Nanobody design against an actinomycete carrier domain

A lone phenylalanine supplied the only aromatic ring in a largely helical site on the target, a carrier domain-containing protein from Actinomycetes. The binder was a nanobody, and residues were numbered sequentially along each chain. All structures and outcomes here were computed predictions, untested by experiment.

Target sequence: MSATTPAPVASSAPWDPRFEQVLRGALRLLSPGDVLAPDTCLSAAGMDSMSTIDTLMQLEDIYEVTFPDDRLTGETFATPGALWAVLGELRAAG

Starting nanobody: DVQLVESGGGLVQAGGSLRLSCAASGFTSDLLESYWGRQAPGKGREWVSGINDEDDHQAYASSVKGRFTISRDNAKNTLYLQMNNLKPEDTALYYCVKVDVAKDDDGFELSFEFYWGQGTQVTVSS

Predicted structure:
């Protein structure tokens, strides 16, 4: 196993690997070699409302949080950065 | 402002059937992607079934496939879940979700809004 990840790509992923694995599972148009950046447009990468619901439920299970209704918006699910930020708020609140 | 109200839950013995309804009211004007989810005691929310807005394609979680049937009546803005051959592990609060998708002039998805019902309790005794 390569224990090393080449340094040039890591700085754009502020989230842990479980978050990225869930998103990549929902992004049907994102190739394994494509970068998932904080500003990647999730809908352009293949996320639709059905896969958004699936992603939501996986994240709630993994991180043991519940998204409140007022955070279940297209803005929250527009990019990985927006989604991770909301998730971080929910984890900090308990 | 869409309101979703589920009904049809109750207590039923294993092997029985129930039909859940989700009545939508307010500004629901188009076909929307619609889902049933459930939450069993002490567990997170689980996706159960969905029906898309374009070709009425239906999808089911493997645990309910062959036993549950999703349908809708767009004239009444009502989503249904027919549940047959119920098992104790189907015990949960069942809730519906609708998604309103906003698109630009080119059909690109700009944003979407989720609407959640409060749920109806289904309890299956052995």
């Amino acid at each position: 196993m390569s224990a090393t990840t080449p340094a040039p790509v890591a700085s754009s992923a502020p989230w842990d690997p479980r978050f990225e694995q869930v998103l990549r599972g929902a992004l049907r148009l994102l190739s394994p070699g494509d970068v998932l950046a904080p500003d990647t447009c999730l809908s352009a990468a293949g996320m639709d409302s059905m896969s958004t619901i699936d992603t939501l439920m996986q994240l709630e299970d993994i991180y043991e949080v519940t998204f409140p209704d007022d955070r279940l918006t297209g803005e929250t699910f527009a990019t990985p950065g927006a989604l991770w930020a909301v998730l971080g708020e929910l984890r900090a609140a308990g | 402002d869409v309101q979703l109200v589920e009904s049809g839950g109750g207590l039923v013995q294993a092997g029985g059937s129930l039909r859940l309804s989700c009545a939508a009211s307010g500004f629901t004007s188009d076909l929307l992607e619609s889902y049933w989810g459930r939450q069993a005691p002490g567990k997170g929310r689980e996706w159960v079934s969905g029906i898309n807005d374009e070709d009425d394609h239906q999808a089911y979680a493997s645990s309910v496939k062959g036993r549950f049937t999703i349908s809708r009546d767009n004239a009444k803005n009502t989503l249904y879940l027919q549940m047959n051959n119920l098992k104790p592990e189907d015990t949960a609060l069942y809730y519906c979700v609708k998604v309103d998708v906003a698109k630009d002039d080119d059909g690109f998805e700009l944003s979407f809004e989720f609407y959640w019902g409060q749920g109806t309790q289904v309890t299956v005794s052995s």

The starting nanobody could not be placed reliably on the target. Each round made substitutions in the parent sequence, meaning the best nanobody so far.

Round 1 made V101F/E109L in CDR3, which was superior by the score and became the parent sequence. A defined pose appeared, with F101 lying against the target's D48 and S49 and L109 grazing its S43 and G74. Adding nonpolar surface and removing a negative charge plausibly suited this acidic target, though neither substitution was tested alone.

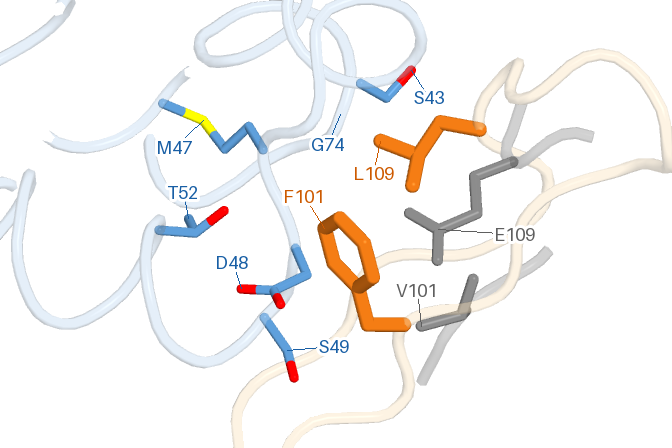
V101F/E109L near target S43, D48, S49 and G74, with old side chains gray, new ones orange and target residues blue. Throughout, dashed lines are the polar contacts of just the one model drawn; the text follows the consensus of the predictions, so the two can differ.

Round 2 tried D30K/D100V/E113R, and the variant was predicted to bind more weakly. None of the three acidic residues had made steady contact with the target, so the contacts did not explain why the pose became uncertain.

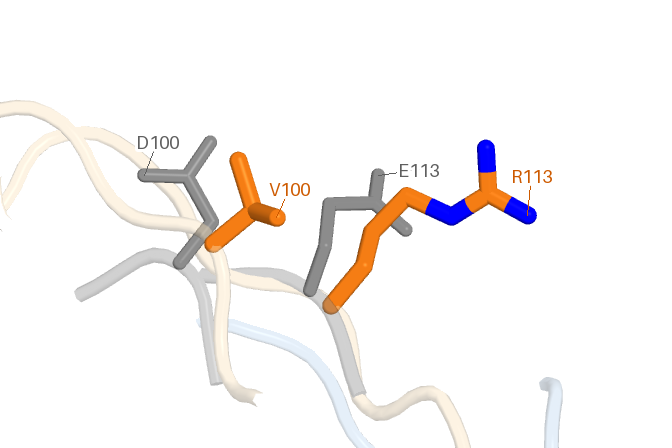
E113R and D100V laid onto the parent's pose, with no target residue near enough to draw.

In round 3, D56G/L109I scored about level with the parent and was not kept. Binder position 56 made no lasting contact either way, and I109 lost leucine's light touch on target S43 and G74. The binder's K103 gave up hydrogen bonds to the backbone of target S43 and M47, perhaps offset by a new one from its Y35 to the backbone of target S49.

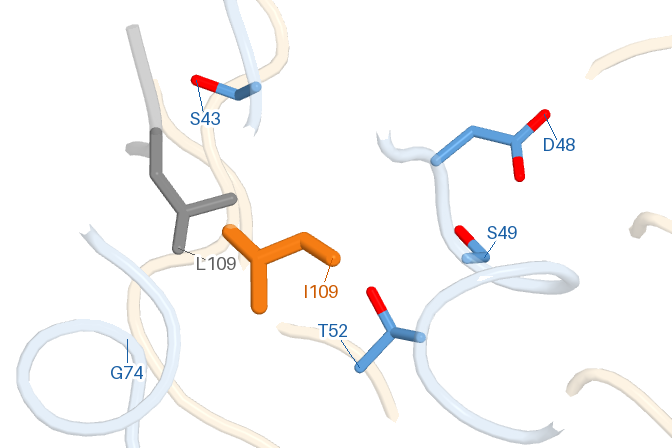
L109I with target S43, D48, S49, T52 and G74.

Round 4, V99S/F114W, was far inferior by the score. V99 had rested on the target's S49 and I53, and F114 on its I53 and L72, whereas the variant had no dependable pose. Serine may have been too polar for this patch, or tryptophan too bulky.

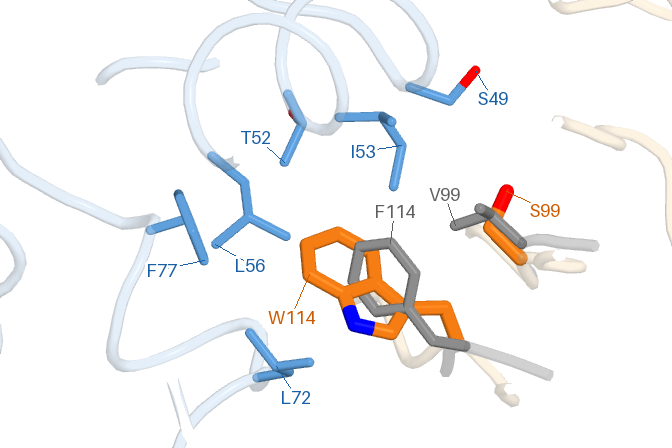
F114W and V99S among target S49, I53, L56 and L72.

Round 5 introduced L109K/F112L/F114Y, and predicted binding was much weaker. The ring of F112 had sat against target T52, T73, G74 and F77, with F114 covering target I53 and L72. Losing that ring, or bringing a charge or hydroxyl to this surface, could have been why the variant found no settled position.

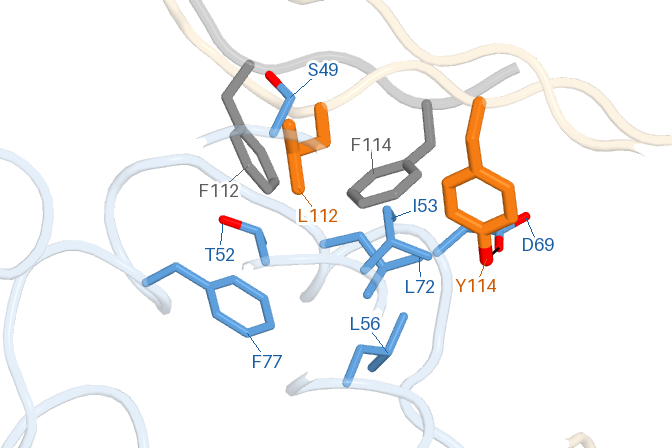
F112L and F114Y beside target T52, I53, L72 and F77.

With I51N/G107V, round 6 was inferior by the score. I51 had made no steady target contact, while the backbone of G107 had hydrogen-bonded to target S43. The pose became unreliable, possibly because valine restricted the loop or asparagine disturbed the nanobody's own packing.

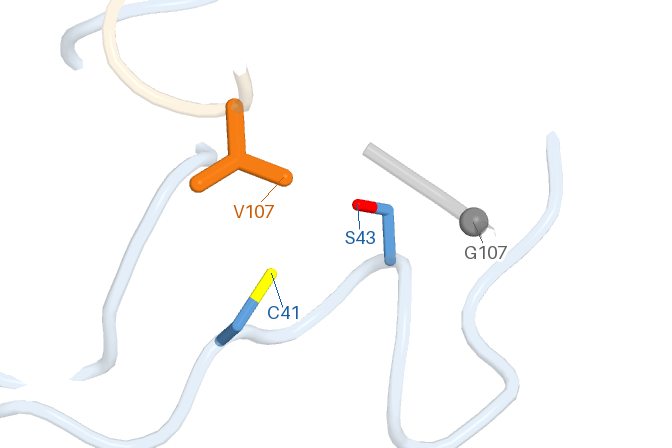
G107V laid onto the parent's pose, near target C41 and S43.

Round 7 tested Y35Q/F114L, which left predicted binding about unchanged and was set aside. Q35 still lay against target M50 and I53 but lacked tyrosine's hydrogen bonds to target S49 and the M50 backbone. L114 retained the contacts with target I53 and L72, suggesting that neither aromatic ring was essential.

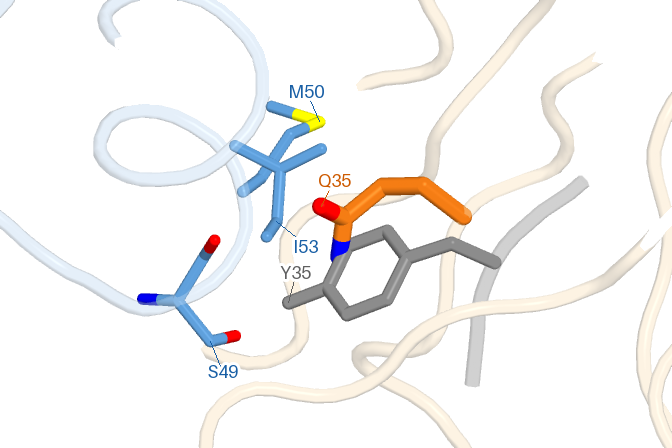
Y35Q facing target S49, M50 and I53.

The round 8 variant, G50M/F108S/F112V, was predicted to bind more weakly. It removed the rings that had met target C41 (from F108) and the surface around target F77 (from F112), and it could not be placed with confidence. Lost aromatic packing was a plausible cause, although added bulk at binder position 50 could have contributed.

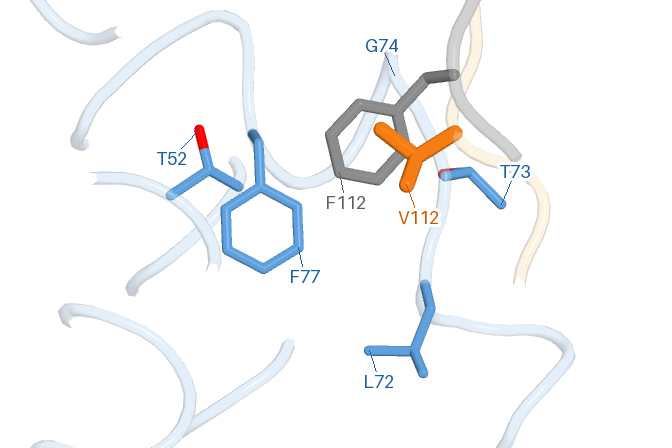
F112V with target T52, L72, T73, G74 and F77.

Round 9 combined D100V/E113R/F114L, which proved far superior by the score and became the parent sequence. The pose shifted. R113 formed a salt bridge with target D69, an acid that glutamate would tend to repel, and L114 met target L56 in place of I53 and L72. V100 stayed out of steady contact. The binder's L110 and F112 gained backbone-to-backbone hydrogen bonds with target G74 and L72, respectively, while its Y35 lost its hydrogen bonds. Since D100V/E113R and F114L had each appeared in other company without benefit, the gain probably depended on the combination.

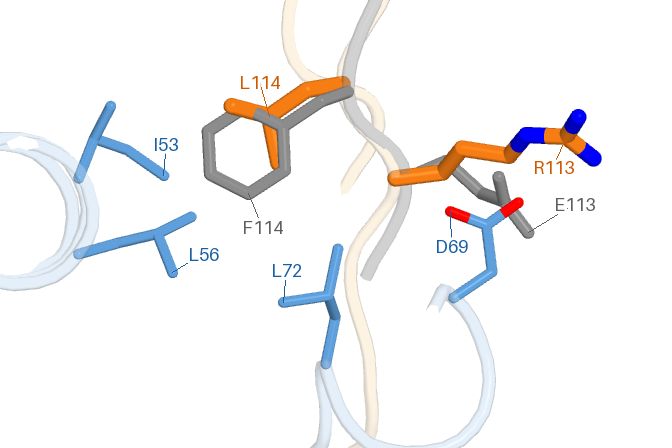
F114L and E113R near target I53, L56, D69 and L72, with the old binder laid onto the new pose.

In round 10, G50W/F112Q was predicted to bind far more weakly. F112 had nestled among target T52, I53, L72 and F77, and the binder's G50 had just reached the target's M50. No reliable pose remained, perhaps because glutamine suited the nonpolar patch poorly or tryptophan crowded the interface.

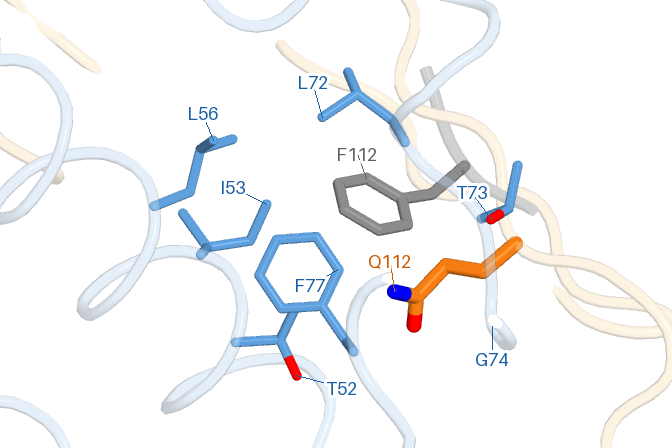
F112Q amid target T52, I53, L56, L72 and F77.

Round 11 made Y35N/L110D/S111T, with little effect on the score, and the parent stayed. N35 only brushed target M50, but the binder's E33 and W47 picked up contact with that methionine. D110 preserved the hydrogen bond to target G74, as a backbone interaction can, and T111 remained marginal, like the serine before it.

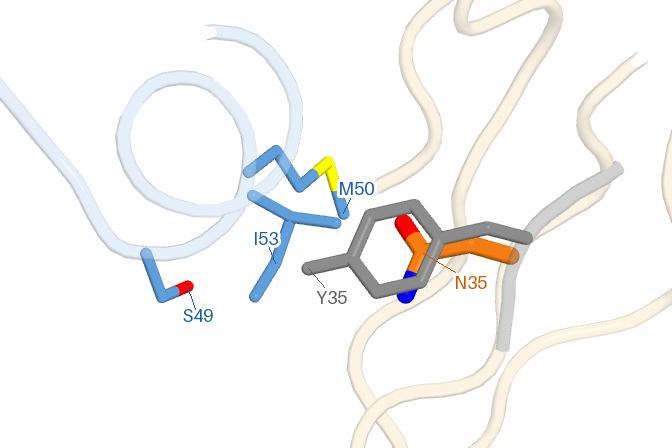
Y35N beside target S49, M50 and I53.

V99A/F108N/L109W, in round 12, was predicted to bind about as tightly as the parent and was not adopted. W109 spread beyond target G74 onto T52, T73 and F77, while A99 kept only slight contact with target I53 and binder position 108 remained out of contact. The binder's F112 took over target L56 from L114, and the rearranged packing brought no net gain.

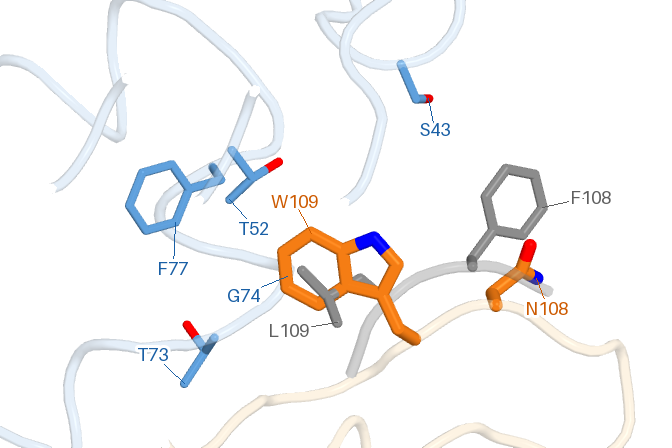
L109W and F108N with target S43, T52, T73, G74 and F77.

Round 13 brought D55T/D56G/V99A, which was predicted to bind more tightly and was carried forward. Neither CDR2 position, 55 or 56, steadily touched the target, A99 loosened the contact with target I53, and the binder's H57 left target M50. These contacts did not explain the gain, though removing two aspartates may have eased long-range repulsion.

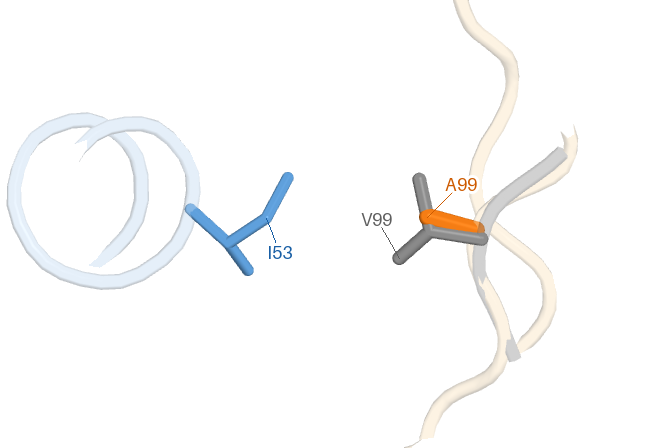
V99A next to target I53.

For round 14, L31H/E33N/Q58T came out far inferior by the score. N33 hydrogen-bonded to target S49 as E33 had, and binder positions 31 and 58 had no stable contact before or after. Nothing in the contacts accounted for so large a drop.

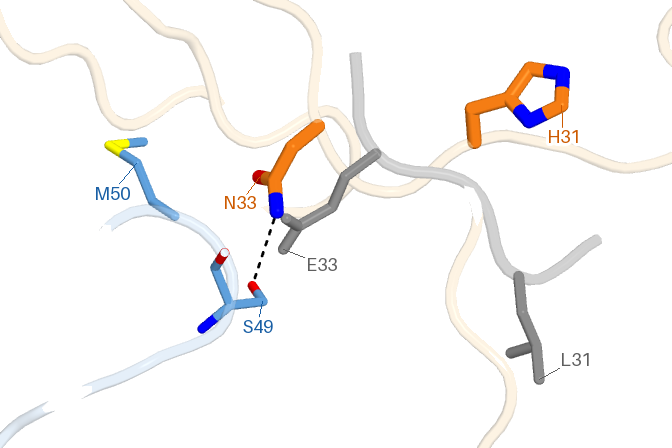
E33N and L31H with target S49 and M50.

Round 15 tried G50S/F112Y, giving much weaker predicted binding. The pose that had held F112 against target T52, I53, L72 and F77 was no longer trustworthy. There may have been no room for tyrosine's hydroxyl there, or for a serine side chain beside the target's M50.

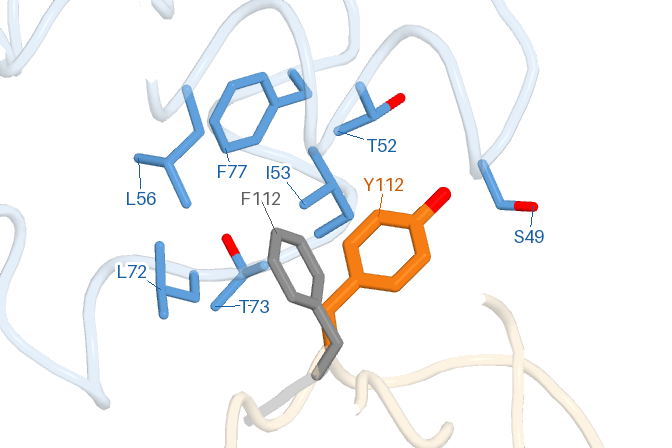
F112Y among target T52, I53, L56, L72 and F77.

In round 16, L109A/L114I was far inferior by the score. A109 scarcely reached target G74, and the binder's S111 lost its packing against target T73. I114 touched target I53 and L72 as well as L56, so wider contact did not ensure a better fit. Either the shortened side chain or isoleucine's branching near the backbone could have unsettled CDR3.

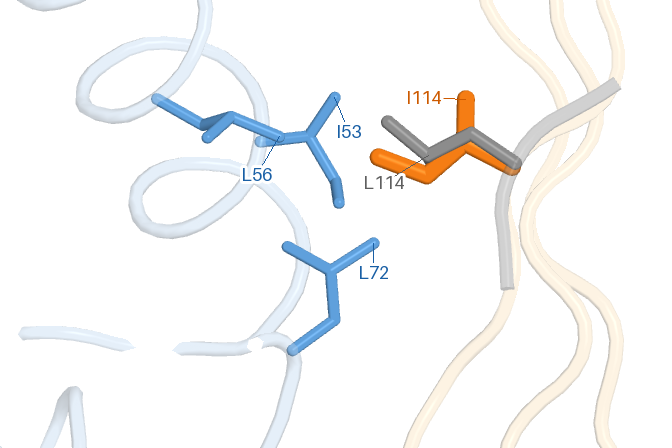
L114I against target I53, L56 and L72.

Round 17 made D30K/L31Y in CDR1, and this variant was predicted to bind more tightly and was kept. Neither position had steady target contact before or after. A more favorable overall charge was a possible reason, but the contacts offered no direct explanation.

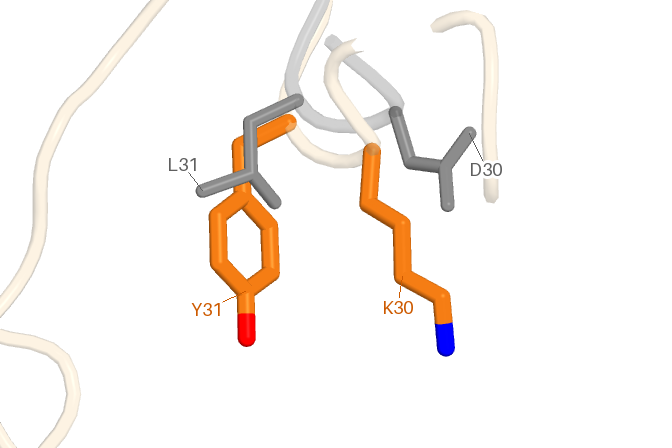
D30K/L31Y, with no target residue close enough to draw.

The round 17 design was the best overall, far superior to the start by the score and with a confidently predicted interface. It carried D30K/L31Y/D55T/D56G/V99A/D100V/V101F/E109L/E113R/F114L.

Final nanobody: DVQLVESGGGLVQAGGSLRLSCAASGFTSKYLESYWGRQAPGKGREWVSGINDETGHQAYASSVKGRFTISRDNAKNTLYLQMNNLKPEDTALYYCVKAVFAKDDDGFLLSFRLYWGQGTQVTVSS

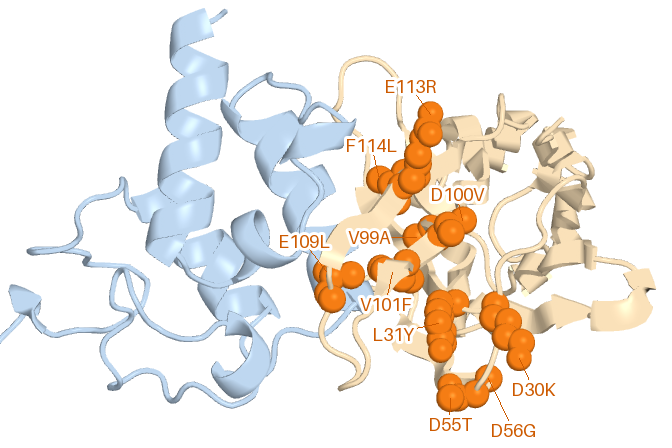
The final complex, with the target pale blue, the binder pale orange and side chains that differ from the start as orange spheres.

The predictions favored a CDR3 that laid F112 against the target's T52, I53, L72 and F77 and paired its backbone with target L72 and G74. Around that core they favored a sizeable hydrophobic residue at binder position 109, F101 against target S49, and R113 bridging to target D69 in combination with leucine at 114. The binder's E33, Y35, W47 and W116 covered the target helix from S49 to M57, and its R45 paired with target E60. Binder positions 35 and 110 tolerated polar replacements.

Every improvement removed at least one acidic residue from the binder, although doing so was not always enough. The predictions argued most consistently against replacing F112, since all variants with leucine, valine, glutamine or tyrosine there lacked a reliable pose. They also disfavored variants with alanine or lysine at binder position 109, tryptophan, tyrosine or isoleucine at 114, or asparagine at 33, though each of these substitutions was tested only alongside others.